# Nanobody replacements against bacterial peptide methionine sulfoxide reductase

Target, bacterial peptide methionine sulfoxide reductase: MDLAAIIREIPTGYSEVVYRERRYSLTRENLAGGKSIKVFARELGGTDFISFNYYLTSDHTYLKPCEMPERKVLDFLSHMRFLPNGKED

Starting nanobody, numbered sequentially along the chain: QVQLVESGGGLVQAGGSLRLSCAASGFTFSRYTAGWYRQAPGKEREFVAAIGLGGLSTYYADSVKGRFTISRDNAKNTVYLQMNSLKPEDTAVYYCAVSRYLLTRPEEEYDYWGQGTQVTVSS

Backbone model:
Amino acid sequence: MDLAAIIREIPTGYSEVVYRERRYSLTRENLAGGKSIKVFARELGGTDFISFNYYLTSDHTYLKPCEMPERKVLDFLSHMRFLPNGKED
Amino acid sequence: QVQLVESGGGLVQAGGSLRLSCAASGFTFSRYTAGWYRQAPGKEREFVAAIGLGGLSTYYADSVKGRFTISRDNAKNTVYLQMNSLKPEDTAVYYCAVSRYLLTRPEEEYDYWGQGTQVTVSS
Repeated sequence: MDLAAIIREIPTGYSEVVYRERRYSLTRENLAGGKSIKVFARELGGTDFISFNYYLTSDHTYLKPCEMPERKVLDFLSHMRFLPNGKED
Repeated sequence: QVQLVESGGGLVQAGGSLRLSCAASGFTFSRYTAGWYRQAPGKEREFVAAIGLGGLSTYYADSVKGRFTISRDNAKNTVYLQMNSLKPEDTAVYYCAVSRYLLTRPEEEYDYWGQGTQVTVSS
């Protein structure tokens, strides 16, 4: 799995997705001149969320979930679906 | 209405090249992963290649790696398959398909399919 390429496919800014039959807001922010990608998704009308950073150093790339298991983040990335009428920022 | 229209198929001699195009309309193409599948007579449809919604990730079946290249032009709502070094076993109907998933998925999880274009490779 080329995780860096997969995460870069997420549009920057705001999107809406469906995950496990529920809608989530999804925001991607590029930080540190592109060396860090922050992704935050929040269930609309519920309490679930997915939060992680992805770091791209000269020698490594790595995923850092924010107080949640890595498997939760990977499951979200694998099963989220963009809404057909989503808007780009 | 939603449409995916393949073109560029035809008859070509082994070792030759073809470029397939798939024009999309009626939906926001740039929010979809796109892919190519093919089906030879008497066989199940099989995965050929896929490309992420921004064109940053690509995936290929082992049988076509190094010979086929998938690409997309979101401004033109089009996905392409450049097929080089064609072999008789590449003979099939080629279908484009799109999915709202971020990652490439099994074929049953694709949202829209084209009608297909015939590629015939003679020996």

All structures and outcomes were computed predictions, and nothing was measured in the laboratory.

## The CDR loops along target E9, P11 and F82

The first round made the replacement R100->D in CDR3. The arginine had rested against target R81, F82 and P84, with a main-chain hydrogen bond to F82 and its positive charge close to that of R81. The variant ranked far lower than the starting design, which remained the template, or running best. The model could not place it reliably on the target. Aspartate may have been too short to preserve the packing, whatever the benefit of an opposite charge near target R81.

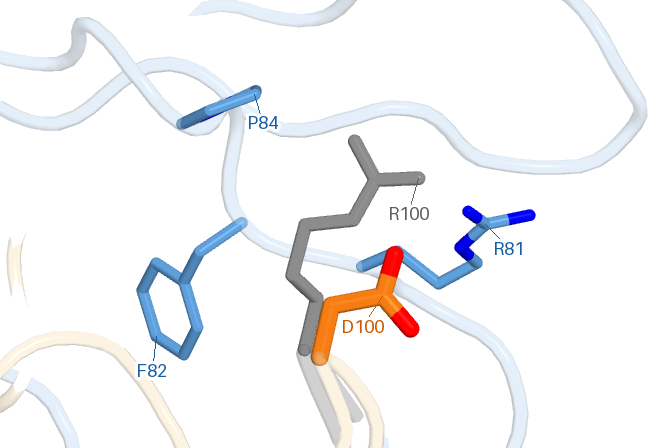
R100->D laid onto the template's pose near target R81, F82 and P84, with the old side chain gray, the new one orange and target residues blue. Here and below, any dashes link polar atoms that lie close in one sampled model; the text goes by what most predictions agree on, which may be fewer bonds.

Next, R31->N in CDR1 was paired with G54->Y in CDR2. R31 had touched target P11, hydrogen-bonded to S15 and formed a salt bridge with E88, while G54 had made a backbone hydrogen bond to target E9. Predicted binding was greatly reduced, and no dependable complex emerged. Either the loss of arginine's reach and charge or a bulky ring in place of glycine could have been responsible.

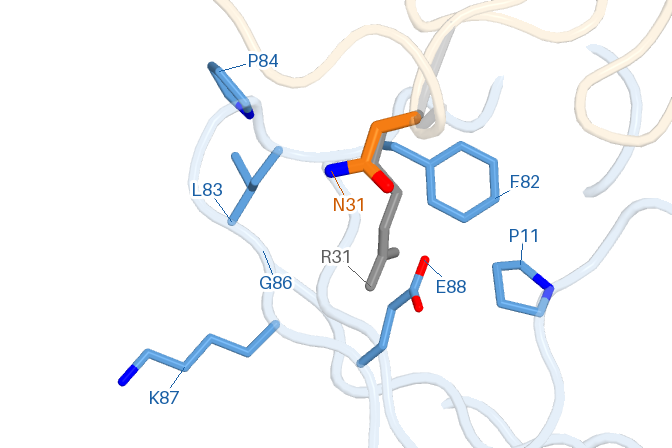
R31->N superimposed on the template's pose, with target residues including P11, F82 and E88.

The third round combined L56->I in CDR2 with R105->K in CDR3. L56 had lain against target R8 and E9, with a backbone hydrogen bond to E9, and R105 had grazed target S78 and H79. The variant ranked about level with the template and was not kept. I56 preserved leucine's contacts and added target A5, while K105 hydrogen-bonded to the backbone of target S78. Both replacements conserved side-chain character, which may explain why the pair was tolerated.

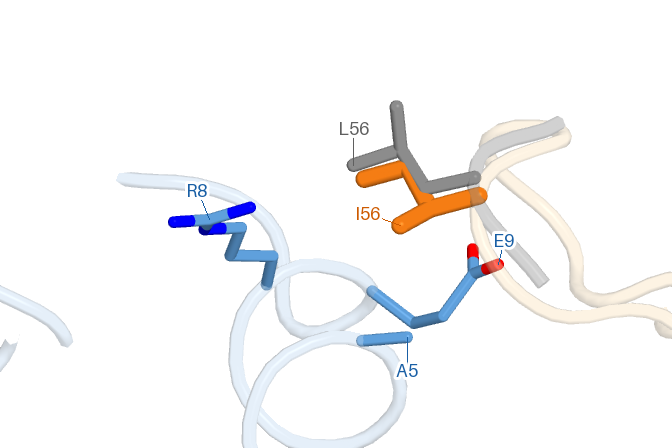
L56->I beside target A5, R8 and E9.

L56->G was then tried with L102->F. Whereas L56 had covered target R8 and E9, L102 in CDR3 had sat in a largely hydrophobic patch formed by target I6, E9, I10, L77, M80 and F82. The calculation strongly disfavored the pair and gave no trustworthy binding geometry. Phenylalanine may have been too large for the patch, or glycine may have cost CDR2 both packing and rigidity.

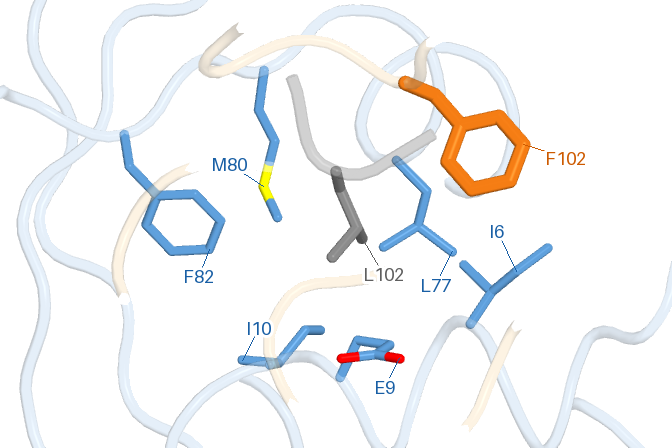
L102->F laid onto the template's pose among target I6, E9, I10, L77, M80 and F82.

Y59->L altered a CDR2 tyrosine that had made only glancing contact with target I6. This design underperformed the template in silico. L59 had no persistent target contact, while binder S57 gained packing against target A5 and binder L103 lost it against target S78. The tyrosine may therefore have helped position the neighboring loops.

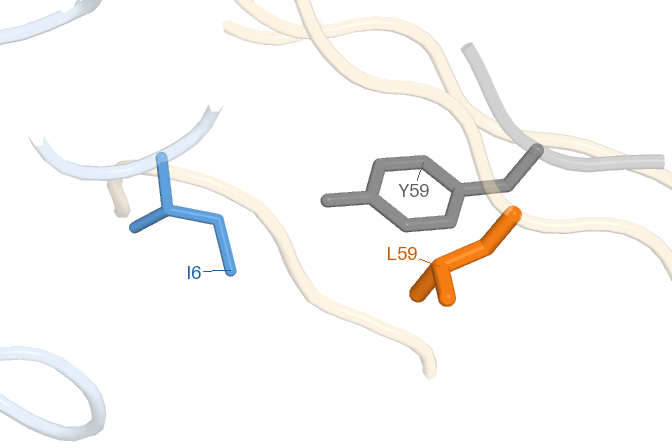
Y59->L near target I6.

The sixth round introduced F29->D in CDR1 and L53->F in CDR2. F29 had lacked any lasting target contact, and L53 had leaned on target E9, P11 and F82, with a backbone hydrogen bond to E9. Predicted binding improved, and both replacements entered the template. D29 met target N85 and hydrogen-bonded to its backbone, despite lying near the like charge of E88. F53 kept the backbone bond and the packing against target P11 and F82, and binder G55 gained a backbone bond to target E9. An aromatic ring plausibly suited the proline and phenylalanine surface, but the new polar contact could also have contributed.

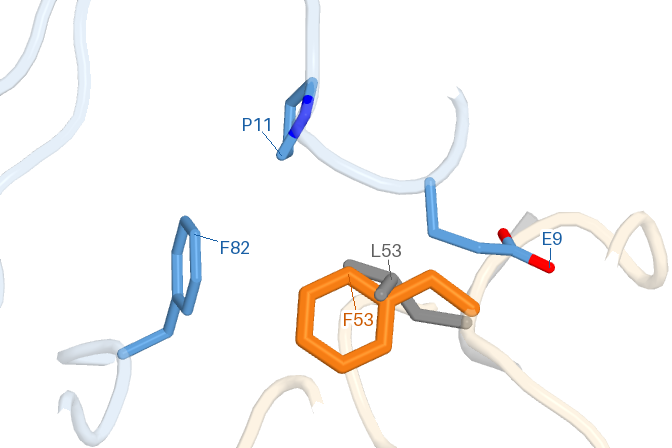
L53->F with target E9, P11 and F82.

G52->M and F53->Y followed, both in CDR2. G52 had only brushed target E9, whereas F53 had rested on target P11 and F82. By the model, the variant was much less likely to bind than the template, and its position on the target was uncertain. Methionine may have crowded the loop, or the tyrosine hydroxyl may have been poorly accommodated at a nonpolar contact.

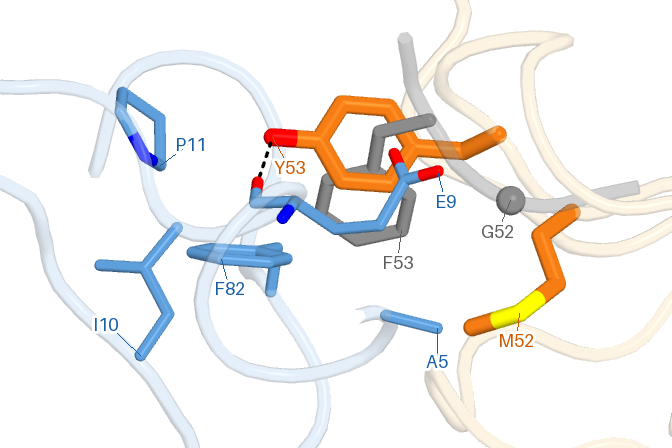
G52->M and F53->Y with target A5, E9, I10, P11 and F82.

## CDR3 beside target S78, H79 and R81

In round eight, Y101->R replaced a CDR3 ring that had lain along target H79, M80 and R81. The variant ranked higher and became the template. R101 still contacted target H79 and R81 and added a hydrogen bond to the backbone of S78. Some contacts elsewhere disappeared, including that of binder L103 with target I6. A long hydrogen-bond donor able to reach the target backbone apparently outweighed the cost of approaching the positive charge of R81.

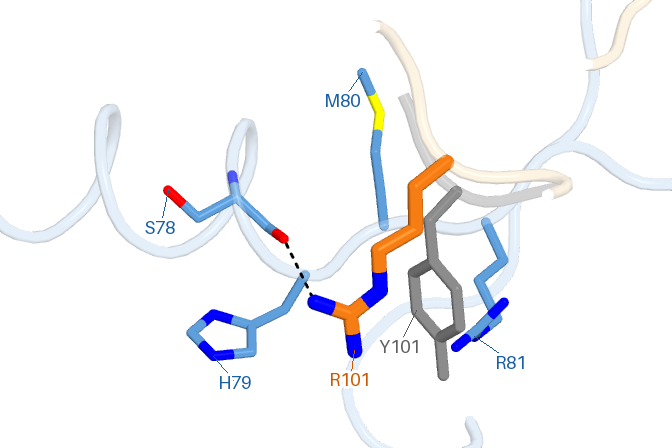
Y101->R alongside target S78, H79, M80 and R81.

Two CDR3 replacements, L103->I and E109->Y, were then made together. Both original residues had been at the margin of contact in this template, L103 with target A5 and I6, and E109 with target R81. The calculation favored the pair, and both were carried forward. I103 settled against target I6 and S78, while Y109 only skimmed target S78 and H79. Binder R101 gained a hydrogen bond to the backbone of target H79, and binder D111 lost a salt bridge with target R81. A closer fit of the β-branched isoleucine was a plausible cause, although neither replacement was tested alone.

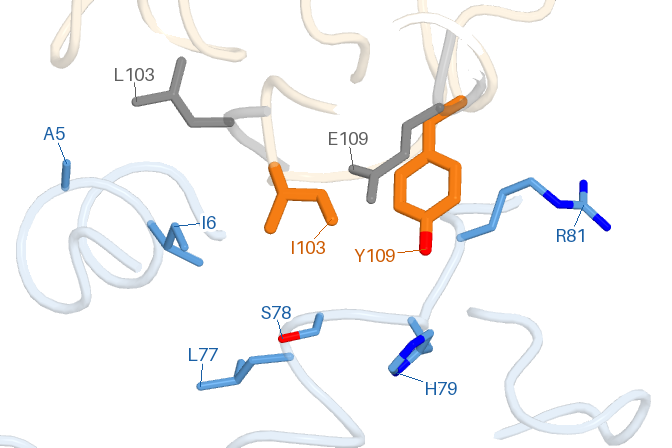
L103->I and E109->Y with target residues including I6, S78, H79 and R81.

## The loops facing target I6 to P11 and the target's C-terminal tail

The tenth round joined R31->N with G54->S. In this template, R31 had contacted target P11 and hydrogen-bonded to S15 and N85, and G54 had made its backbone bond to target E9. Predicted binding was reduced. N31 retained only faint contacts, whereas S54 kept the backbone bond and added another hydrogen bond to target E9. Binder V2 and T28 lost contacts with target E88 and G86, respectively, although binder T104 gained some near the target's N terminus. Shortening residue 31 probably loosened the hold of CDR1 on the target's tail.

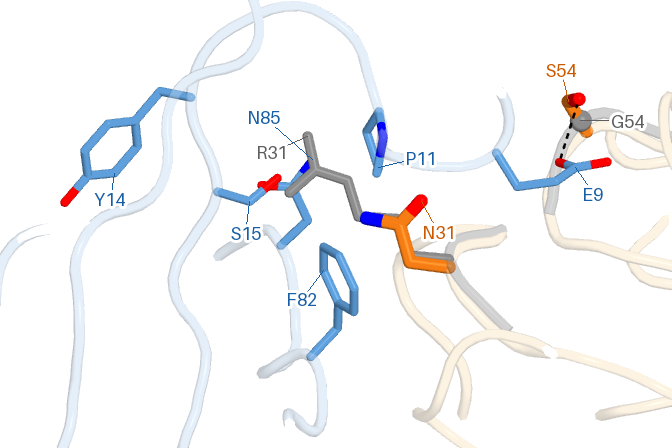
R31->N and G54->S with target residues including E9, P11, S15 and N85.

G26->D in CDR1 was tested with the reversion F53->L. G26 had scarcely reached target E88, and F53 had combined packing against target P11 and F82 with a backbone bond to E9. The template outperformed this variant in silico. D26 found no stable partner, and L53 kept the packing but not the bond. Binder G55 and S57 gained hydrogen bonds to target E9, while binder V2 and T28 lost contacts with the tail. The result was consistent with a preference for phenylalanine at position 53, but an added acid near target E88 could equally have been at fault.

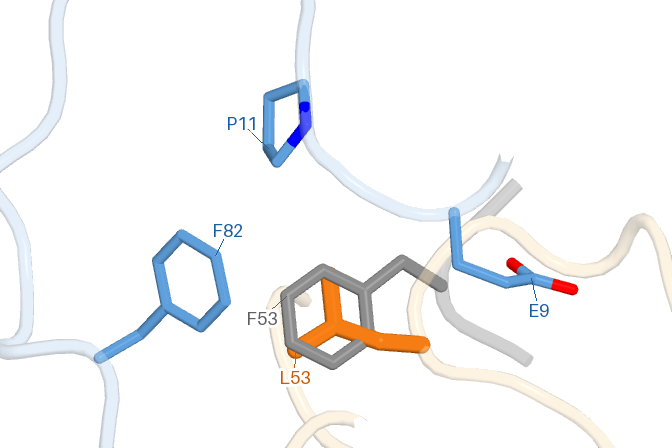
F53->L beside target E9, P11 and F82.

The next round made L102->N and I103->V in CDR3. L102 had nestled among target I6, E9, I10, M80 and F82, with I103 adjoining target I6 and S78. The design ranked far below the template, and the model settled on no convincing arrangement of the two chains. A polar amide in a hydrophobic patch was the likely liability, though the smaller valine might also have given up packing.

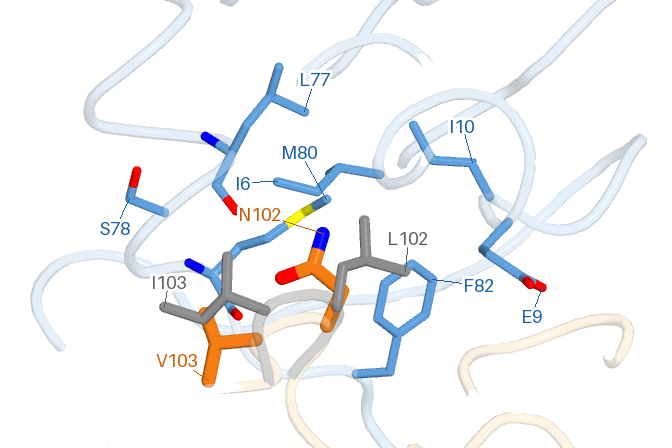
L102->N and I103->V overlaid on the template's pose, with target residues including I6, I10, S78, M80 and F82.

D29->G was combined with L56->M. D29 had touched target N85 and bonded to its backbone, and L56 had rested along target R8 and E9. Predicted binding fell sharply. G29 made a backbone hydrogen bond to target D89 instead, and M56 kept only its backbone bond to target E9. Binder R31 regained its salt bridge with target E88, but binder V2 and T28 lost contacts with the tail. Both CDR1 and CDR2 appeared to have been disturbed, and their shares in the result could not be separated.

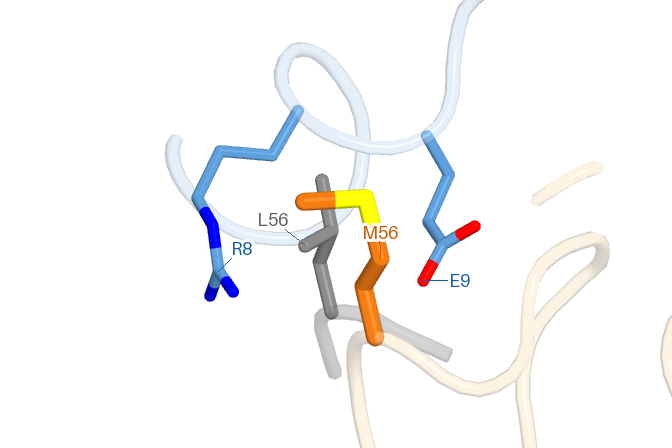
L56->M next to target R8 and E9.

## CDR2 around target E9, and CDR3 near target R81

L56->R, made alone, put a positive charge where leucine had packed against target R8 and E9. The model judged this variant less likely to bind than the template. R56 held the backbone hydrogen bond to target E9 but lost the packing and formed no salt bridge, while binder S57 gained a hydrogen bond to the same glutamate. Although both target residues were charged, their aliphatic stems seemed better matched by a branched hydrophobic side chain.

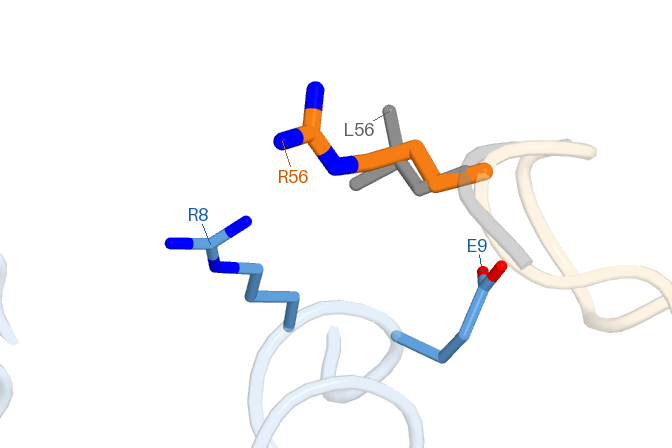
L56->R with target R8 and E9.

Round fifteen replaced two CDR2 glycines, through G52->N and G54->H. G52 had been in marginal contact with target E9, and G54 had bonded to it through the backbone. The pair was heavily disfavored by the calculation. Both new side chains packed against target E9 and the backbone bond survived, but binder V2 and T28 again lost contacts with target E88 and G86. Extra bulk around the glutamate may have shifted the nanobody at the expense of more distant contacts.

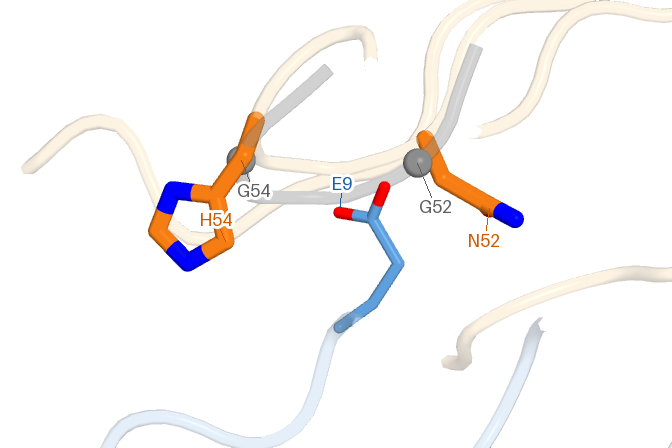
G52->N and G54->H around target E9.

F53->W was paired with the reversion R101->Y. F53 had covered target P11 and F82, and R101 had lain against target R81 while bonding to the backbone of H79. The variant underperformed the template by a wide margin in silico and could not be positioned with confidence. Tyrosine had already ranked below arginine at position 101, and tryptophan may additionally have exceeded the space available at position 53.

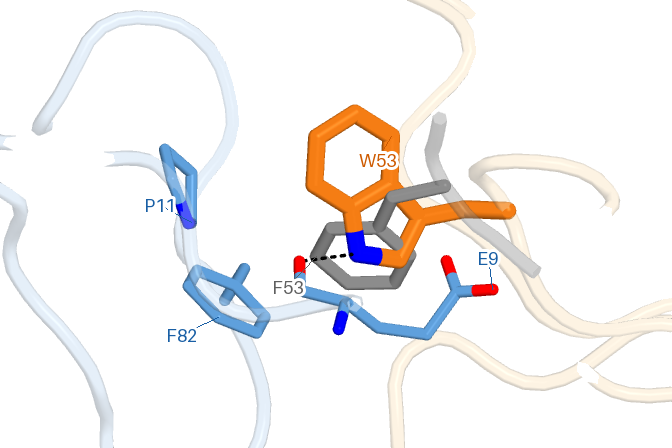
F53->W near target E9, P11 and F82.

G54->S was also examined alone, at the glycine whose backbone had bonded to target E9. Predicted binding was essentially unchanged, and the template was retained. S54 kept that bond, and both it and binder S57 added hydrogen bonds to target E9, while binder L56 lost its packing against that residue. These changes may have offset one another. The tolerance of serine pointed to R31->N as the likelier cause of the decline in round ten.

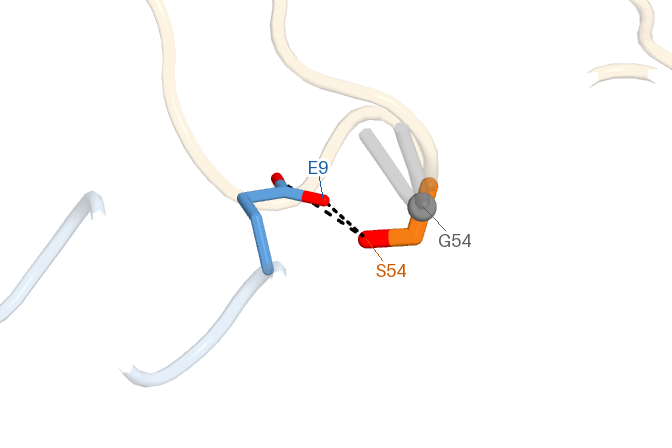
G54->S beside target E9.

## The interface as a whole

The best design was the template established in round nine, carrying F29->D, L53->F, Y101->R, L103->I and E109->Y. It ranked far higher than the starting nanobody, and its interface was predicted with confidence.

Final sequence: QVQLVESGGGLVQAGGSLRLSCAASGFTDSRYTAGWYRQAPGKEREFVAAIGFGGLSTYYADSVKGRFTISRDNAKNTVYLQMNSLKPEDTAVYYCAVSRRLITRPEEYYDYWGQGTQVTVSS

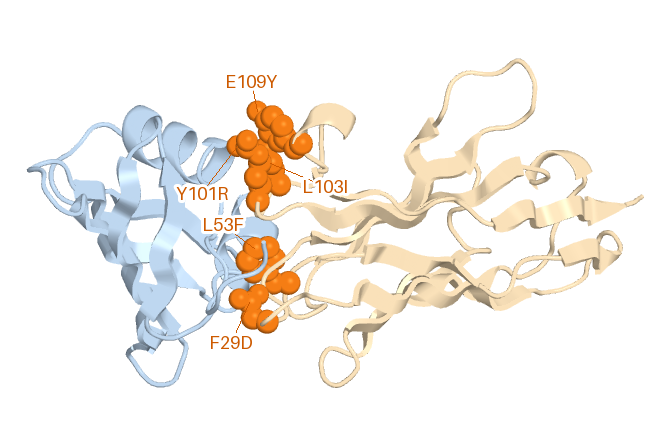
The whole final complex, with the target pale blue, the binder pale orange and the side chains that differ from the start as orange spheres.

In CDR3, the predictions favored leucine at 102 in the patch around target I6, I10, M80 and F82, with isoleucine beside it at 103. They also favored arginine at 100, stretched along target R81 to P84 and paired with E88, and at 101, where it reached the target backbone. Y101->R was the only gain traced to a single replacement.

In CDR2, the preferred designs surrounded target E9 with backbone hydrogen bonds. They had glycine at 52, glycine or serine at 54, phenylalanine at 53 against target P11 and F82, leucine or isoleucine at 56, and tyrosine at 59. In CDR1, the polar residues T28, D29 and R31 held target N85, G86 and E88, assisted by framework V2.

The calculations argued against aspartate at 100, arginine at 56, leucine at 59 and probably asparagine at 31. With less certainty, because the replacements came in pairs, they also disfavored bulk at 52 and 54, rings larger than phenylalanine at 53, and polar or aromatic residues at 102. Overall, the predictions favored closely fitting hydrophobic side chains and an intact hold on the target's tail over simple matching of opposite charges.